# Shaping a minibinder for H/ACA ribonucleoprotein complex subunit 2

Our target is H/ACA ribonucleoprotein complex subunit 2 from Mesangiospermae.

Target sequence: MTLKKGANEATKTLNRGISEFVVMAADAEPLEILLHLPLLAEDKNVPYVFVPSKQALGRACGVTRPVIACSVTSNEASQLKSQIQQLKDAIEKLLI

Starting binder: MKSKEKYQILYVAMYALKTLEKEFLKAAKKKYKNNPKEIKKRISEFNKRIKKAQKEIYKNFPEEDRKEVAKELKAEQ

Co-folded model of the target and the binder:
């Protein structure tokens, strides 16, 4: 597993089919610069999560600047993709 | 070696899971606002799924890193 930081790097991992999951910041300004990522992730059947704070995501990524998007690349032994998708499905059922 | 990147992956994954937990709580409280027993039941079931996801993350990460990330995520609250 590796961590790719940035919207462009996340896009590359999705297009290459190596992304396990994608994390984006809901307070990105403008948010529109991220909106192709949910569409691409859904097309590639990759789960994604919007976290509240680009500052907190930057700290999680180990950098001193905000991070608006990142991607964790997969390995074949990981079940994390499936577990994240199940969590998202459970939330979506409540919103219907 | 790559322990720094492993730590960052753990942190990012745990932040994502914490976010999903908060989203579920909000959605359950809104949908079942007049039924606190159902809210508790739904949260308990969801937390079992969270624990399964955490277990998957933890397979590849030392216990000391897990405790440090949990501490840092609480401090951000």
């Amino acid at each position: 597993m590796t961590l790719k930081k940035g919207a462009n790097e996340a896009t590359k991992t999705l297009n290459r089919g190596i992304s396990e999951f994608v994390v984006m910041a809901a307070d990105a300004e403008p948010l529109e610069i991220l909106l192709h990522l949910p569409l691409l992730a859904e097309d590639k059947n990759v789960p994604y999560v919007f976290v509240p704070s680009k500052q907190a995501l930057g700290r999680a990524c180990g950098v001193t600047r905000p991070v608006i998007a990142c991607s964790v690349t997969s390995n074949e032994a990981s079940q994390l993709k499936s577990q994240i998708q199940q969590l998202k499905d459970a939330i979506e059922k409540l919103l219907i | 070696m790559k322990s720094k990147e492993k730590y960052q992956i753990l942190y990012v994954a745990m932040y994502a899971l914490k976010t999903l937990e908060k989203e579920f709580l909000k959605a359950a409280k809104k949908k079942y606002k007049n039924n606190p027993k159902e809210i508790k039941k739904r949260i308990s079931e969801f937390n079992k799924r969270i624990k399964k996801a955490q277990k998957e993350i933890y397979k590849n990460f030392p216990e000391e890193d897990r405790k440090e990330v949990a501490k840092e995520l609480k401090a951000e609250q």

Nothing here is measured: every structure and every effect on binding is a computed prediction.

## Step 1: Q8N+T19S+R49M

With Q8N+T19S+R49M in the binder, predicted binding is stronger than for the parent sequence, our best design so far and here the starting one.

On the binder's first helix, the shorter N8 gives up the target's G62 but hydrogen-bonds to its A60 backbone. S19 keeps the target's V51 and releases V49. On the second helix, M49 extends arginine's contact with the target's L87 to Q86 and A90, plausibly because an uncharged chain suits that largely nonpolar patch. We cannot divide the credit, and all three mutations carry forward.

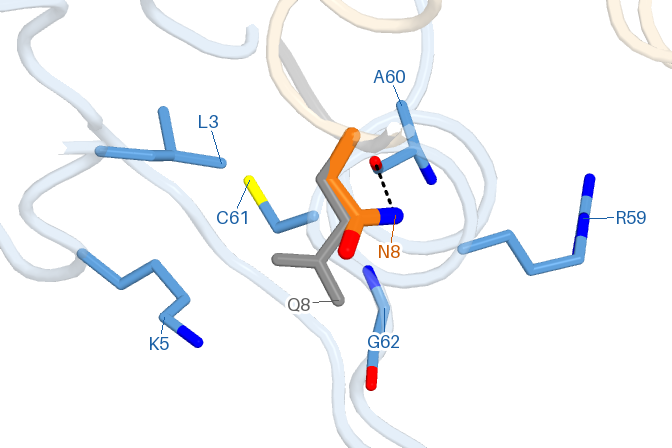
Q8N near the target's A60, C61 and G62, with the old side chain gray, the new one orange and target residues blue. Only one of the repeated predictions is pictured each time, with dashes for its possible hydrogen bonds; the text counts only contacts that most of the models share.

## Step 2: A27G+F46M+M49I

Variant A27G+F46M+M49I behaves in the model as a poorer binder than the parent sequence.

Glycine at 27 loses the target's L94. The F46 ring covers the target's L87, A90 and I91, whereas methionine reaches only L94, and I49 moves toward the same end of that helix. The binder shifts, perhaps for want of the ring's support. We keep the parent sequence.

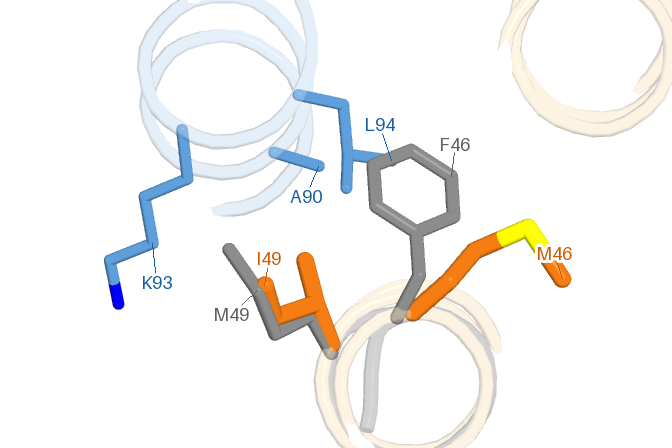
M49I and F46M by the target's A90, K93 and L94, with the old binder overlaid on the new pose.

## Step 3: A16W+F46M+K52T

The predicted interaction of the A16W+F46M+K52T variant loses much of the parent sequence's strength.

No reliable bound structure emerges, so we can reason only from the parent sequence. There, the binder's small A16 sits against the target's V49, where tryptophan may not fit. The F46 ring is also gone again, while K52 has only a glancing contact with the target's Q83 to lose.

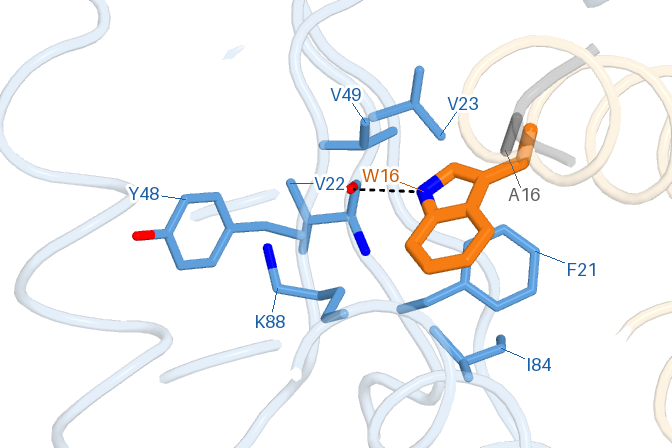
A16W with the target's F21, V23, V49 and I84.

## Step 4: E5Q+K52R+E76W

If the binder takes on E5Q+K52R+E76W, its engagement with the target will likely be preserved.

Q5 loses glutamate's hydrogen bond to the target's L3 backbone, and R52, like lysine, only brushes the target's Q83. On the third helix, W76 still lies against the target's A56 and R59 but cannot form a salt bridge. The binder's E72 now pairs with R59, which may compensate. With no gain, the parent sequence stays.

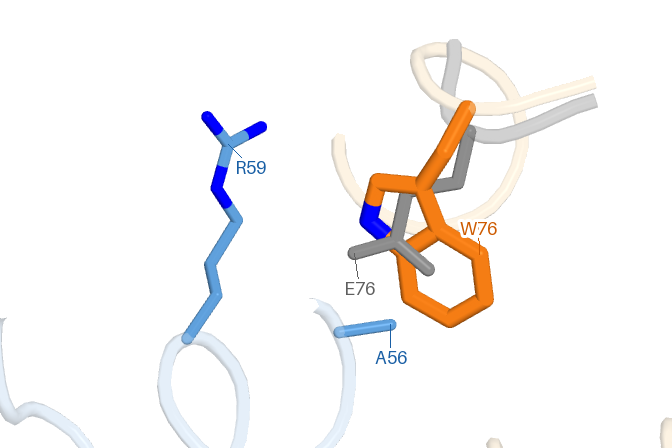
E76W beside the target's A56 and R59.

## Step 5: L17V+L20I+I50R

With L17V+L20I+I50R in place, modelled binding is weaker than for the parent sequence.

The binder's L20 and I50 both rest on the target's L87. Now the binder shifts: V17 and I20 meet the target's L94, R50 only grazes it, and the binder's F24 loses its hold on that helix. A charge at 50 and altered branching at 17 and 20 may fit this hydrophobic surface poorly.

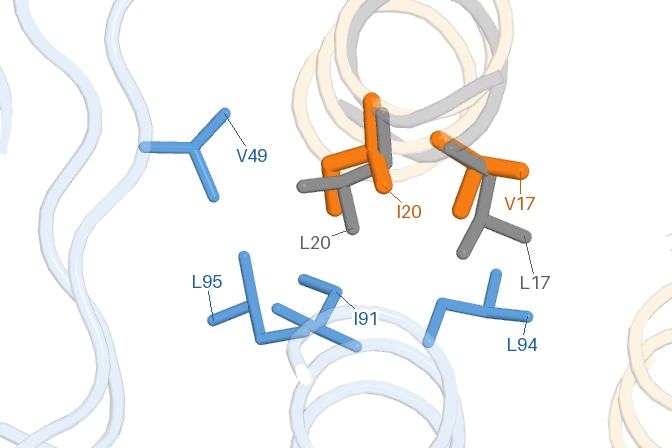
L20I and L17V near the target's V49, L94 and L95, with the old binder overlaid on the new pose.

## Step 6: V12L+L20F+K31H

Variant V12L+L20F+K31H is predicted to be a badly compromised binder.

L12 keeps most of valine's pocket but loses the target's C61. F20 adds the target's I84 and K88, and H31 moves a backbone hydrogen bond from the target's K93 to L94. Meanwhile, the binder's Y11 and Y15 lose the target's R59 and L57, respectively. Extra bulk may be disturbing how the first helix sits.

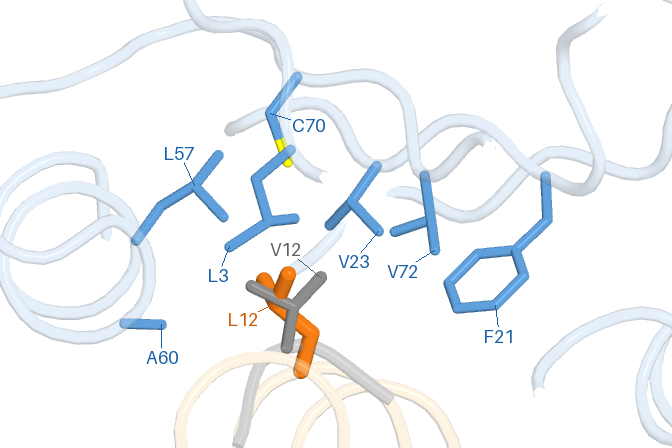
V12L among the target's L3, V23, A60 and C70.

## Step 7: N8W+V12Y+L20F

The N8W+V12Y+L20F variant makes a far weaker computed interaction than the parent sequence.

Y12 leaves the pocket formed by the target's L3, V23 and A60 for F21 and P47, and W8 moves in. F20 loses the target's V49. In this shifted pose, the binder's Y11 and Y15 also give up contacts, suggesting that a pocket suited to valine cannot take tyrosine.

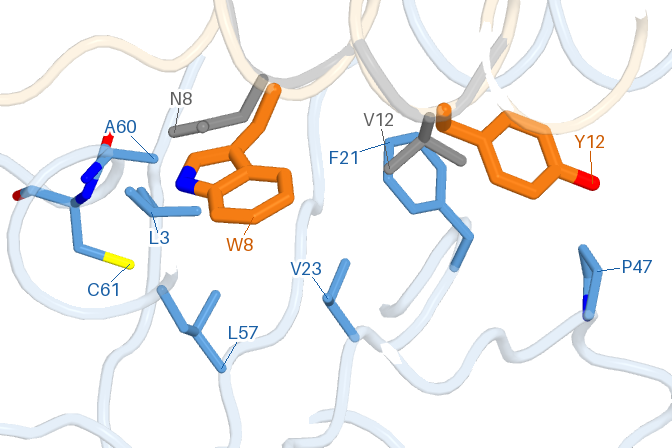
N8W and V12Y near the target's L3, F21, V23 and P47, with the old binder overlaid on the new pose.

## Step 8: N8E+F24L+I57V

If the binder takes on N8E+F24L+I57V, we expect its engagement to be severely impaired.

E8 trades the hydrogen bond to the target's A60 for a salt bridge with the target's K5. V57 still touches the target's L80, but L24 misses L94, and the binder's F46 slips off the target's L87 and A90. The new charge pair apparently cannot make up for these losses.

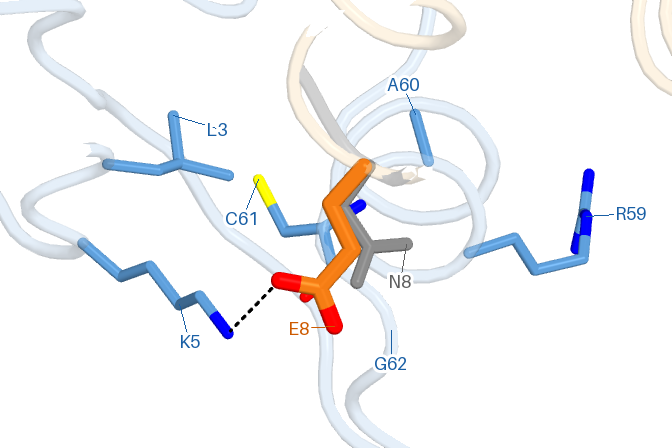
N8E with the target's K5, A60, C61 and G62.

## Step 9: Y11E+V12M+Y15T

With Y11E+V12M+Y15T in place, predicted binding falls far below that of the parent sequence.

The model cannot place this binder with confidence. In the parent sequence, Y11 covers the target's R59 and A60, while Y15 lies along V51, P52, A56 and L57 and hydrogen-bonds to the S53 backbone. Removing both rings while lengthening residue 12 probably dismantles a central anchor.

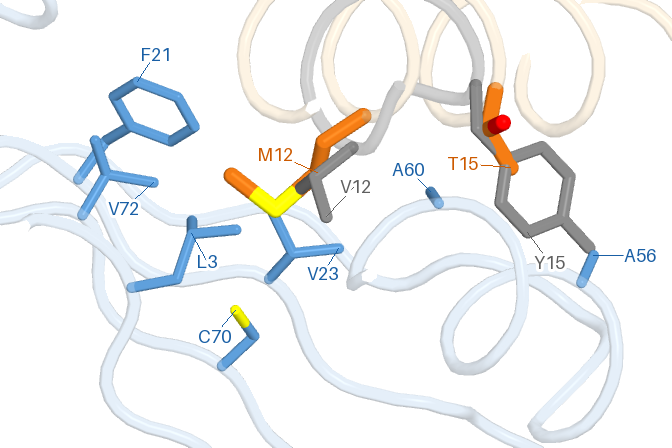
V12M and Y15T with the target's L3, V23, A56 and A60.

## Step 10: A13Y+Y15F+F24K

Variant A13Y+Y15F+F24K comes out of the prediction as a much poorer binder.

Where alanine hardly reaches the target, Y13 meets its F21, V72 and I84 and hydrogen-bonds to its E20. But F15, lacking the hydroxyl, loses the bond to the target's S53, and K24 keeps L94 without A90 or I91. The pose moves, and we cannot tell each mutation's share.

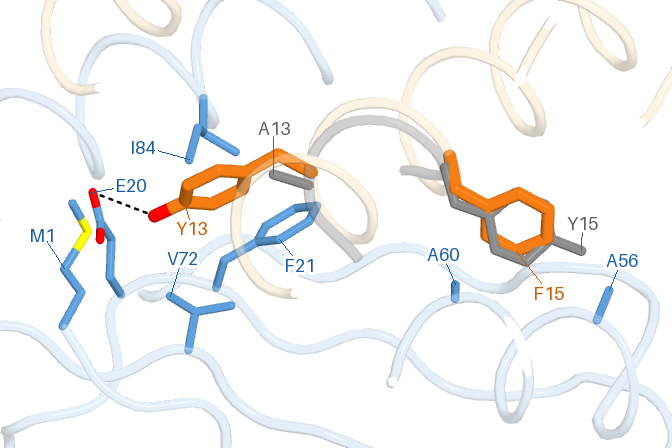
Y15F and A13Y with the target's E20, F21, A56 and I84.

## Step 11: Y15W+K31M+A53W

The interaction expected for Y15W+K31M+A53W loses a great deal of strength against the parent sequence.

We have no trustworthy complex to inspect. Tryptophan at 15 removes the hydroxyl and enlarges the ring, and methionine replaces the lysine beside the target's K93 and L94. The binder's A53 lies close against the target's Q83, so tryptophan there could crowd the interface.

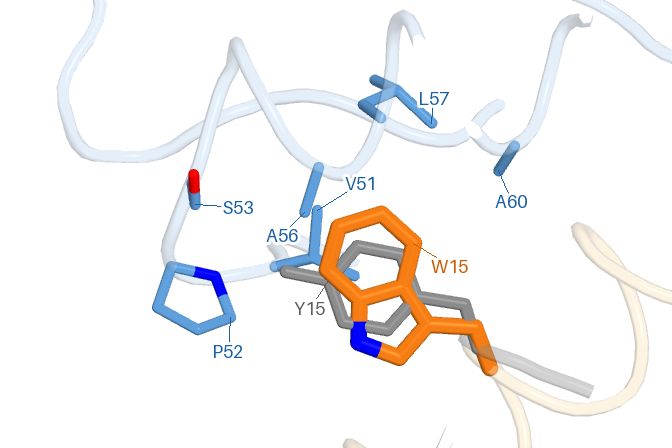
Y15W by the target's V51, P52, S53 and L57.

## Step 12: A13Y+I43V+F61Y

If the binder takes on A13Y+I43V+F61Y, its engagement with the target will likely be enhanced.

Y13 fills space that alanine leaves open, settling against the target's F21, L80 and I84. Neither position 43, on the second helix, nor 61, in a loop, touches the target steadily before or after. So Y13 is the likeliest contributor, though it is not tested alone, and step 10 shows that it cannot offset every accompanying change. This becomes our parent sequence.

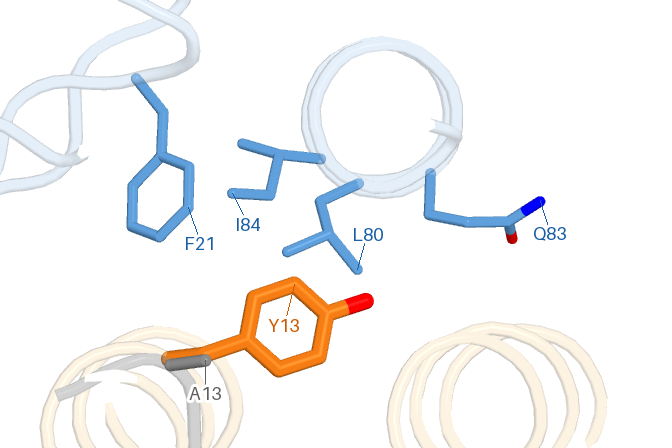
A13Y against the target's F21, L80 and I84.

## Step 13: Y11L+K31I+E56L

With Y11L+K31I+E56L in place, computed binding is much weaker than for the new parent sequence.

L11 keeps the target's A60 but loses R59. The binder's E56 lies along the target's Q79, L80 and Q83, while leucine only skims the two glutamines, perhaps a poor match for their polar groups. I31 adds the target's L95 to L94, without rescuing the variant.

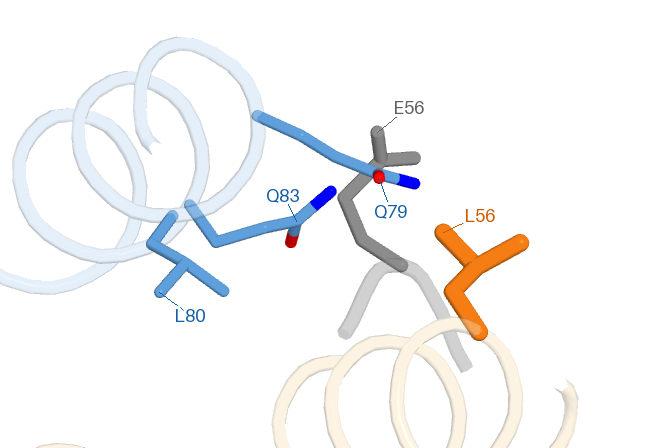
E56L next to the target's Q79, L80 and Q83.

## Step 14: V12A+S19G+I57F

Variant V12A+S19G+I57F behaves, by prediction, as a severely weakened binder.

No convincing binding arrangement appears. Alanine would underfill the pocket at 12, glycine removes the side chain facing the target's V51 and may loosen the helix, and phenylalanine brings more bulk toward the target's L80. Any of these could matter.

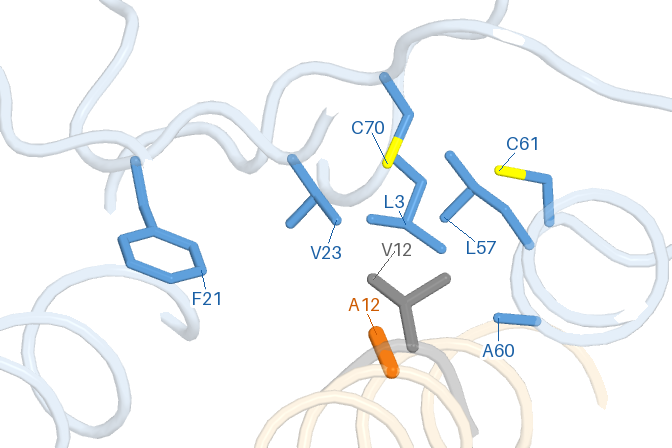
V12A among the target's L3, V23, A60 and C70.

## Step 15: L20Y+A28I+K52L

The modelled interaction of L20Y+A28I+K52L is far weaker than that of the parent sequence.

Y20 retains leucine's partners, adds the target's I84 and K88, and hydrogen-bonds to its Y48 backbone. I28 sits more firmly on the target's L94, while L52 loses Q83. These contacts do not explain so large a drop, but notice that both earlier variants with a ring at 20 also fare badly.

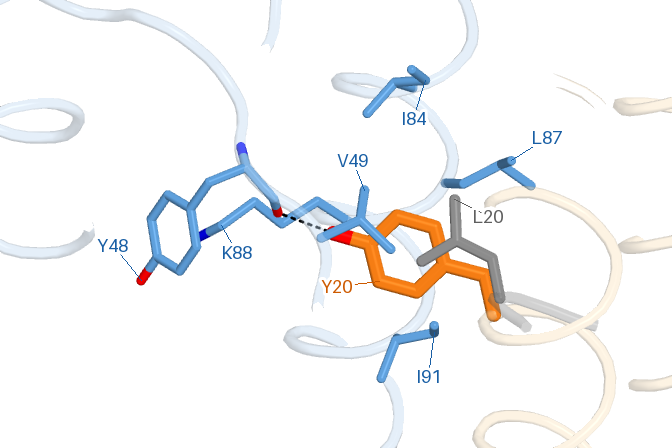
L20Y with the target's Y48, V49, I84, L87 and K88.

## Step 16: L17M+F46G+I50V

If the binder takes on L17M+F46G+I50V, its engagement is expected to suffer greatly.

M17 reaches the target's Q83, I84 and L87, where leucine makes only a light touch. However, G46 and V50 lose steady contact altogether, and the binder's Y13 leaves the target's F21. Stripping the second helix's hydrophobic cover from the target's L87 probably outweighs methionine's reach.

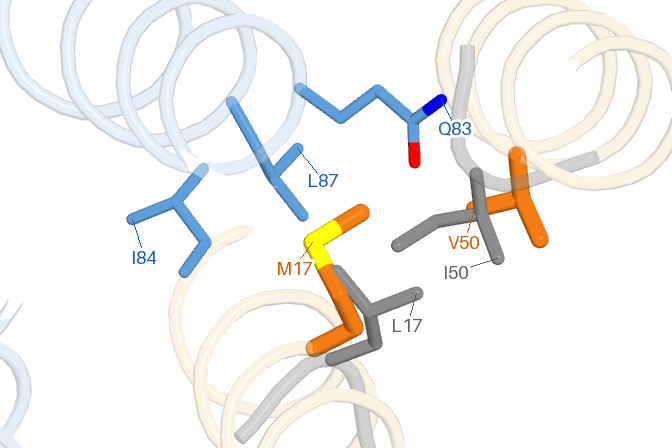
L17M and I50V near the target's Q83, I84 and L87.

## Step 17: E5A+V12I+E56W

With E5A+V12I+E56W in place, predicted binding is weaker than for the parent sequence.

I12 keeps all of valine's partners. A5 loses the hydrogen bond to the target's L3, and W56 keeps the target's Q79 and L80 but not Q83. The variant in step 4 tolerates losing that bond, so tryptophan at 56 or tighter packing at 12 may matter more.

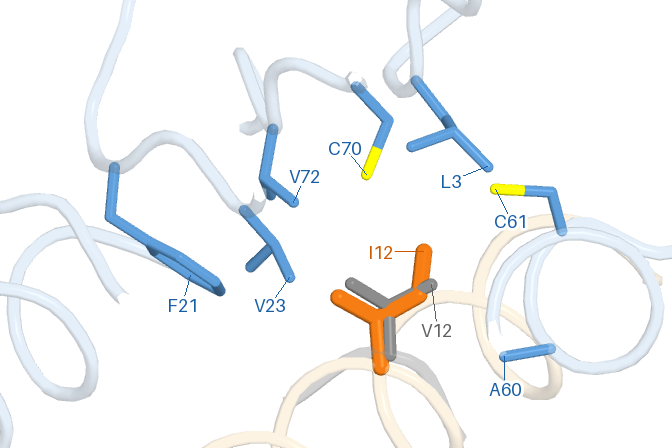
V12I among the target's L3, V23, A60, C61 and C70.

## Step 18: E5K+F24V+A27Q

Variant E5K+F24V+A27Q is modelled as a far poorer binder than the parent sequence.

Its position on the target is uncertain. K5 reverses the charge beside the target's T2 and L3, valine replaces the ring spanning the target's A90, I91 and L94, and Q27 puts a larger, polar group by L94. Disrupting that hydrophobic patch is one plausible cause.

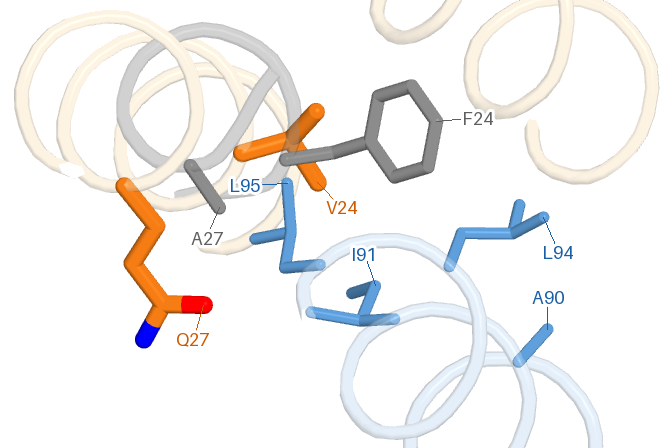
F24V and A27Q with the target's A90, I91 and L94.

## What this target wants from a binder

Our best design comes from step 12 and carries Q8N+A13Y+T19S+I43V+R49M+F61Y. It is predicted to bind more strongly than the starting design, with a confidently modelled interface.

Final binder: MKSKEKYNILYVYMYALKSLEKEFLKAAKKKYKNNPKEIKKRVSEFNKMIKKAQKEIYKNYPEEDRKEVAKELKAEQ

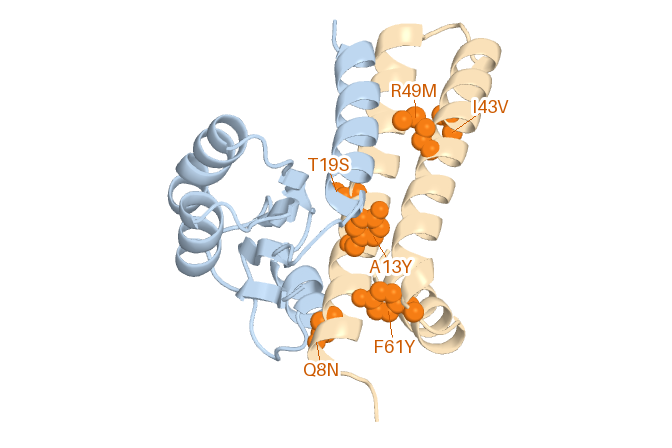
The final complex, with the target pale blue, the binder pale orange and side chains that differ from the start as orange spheres.

The mutations come in groups, so our advice for individual positions is inference. On the binder's first helix, the predictions favor a compact valine at 12, in the pocket lined by the target's L3, V23, A60, C61 and C70. Around it, they favor asparagine at 8 for the target's A60 backbone, and tyrosines at 11, 13 and 15, facing the target's R59, F21 and S53, respectively. Small residues at 16 and 19 suit the target's V49 and V51.

For the target's helical surface from L87 to L94, they favor hydrophobic cover from the binder's L20, F24, F46, M49 and I50. The binder's polar E56 suits the target's Q79 and Q83, while positions 5, 52 and 76 appear more forgiving.

The predictions argue against resizing residue 12, putting rings at 16, 20 or 53, and giving up the aromatics at 11, 15, 24 or 46. Above all, they favor filling open space while leaving these anchors intact, since new contacts repeatedly fail to rescue variants that disturb them.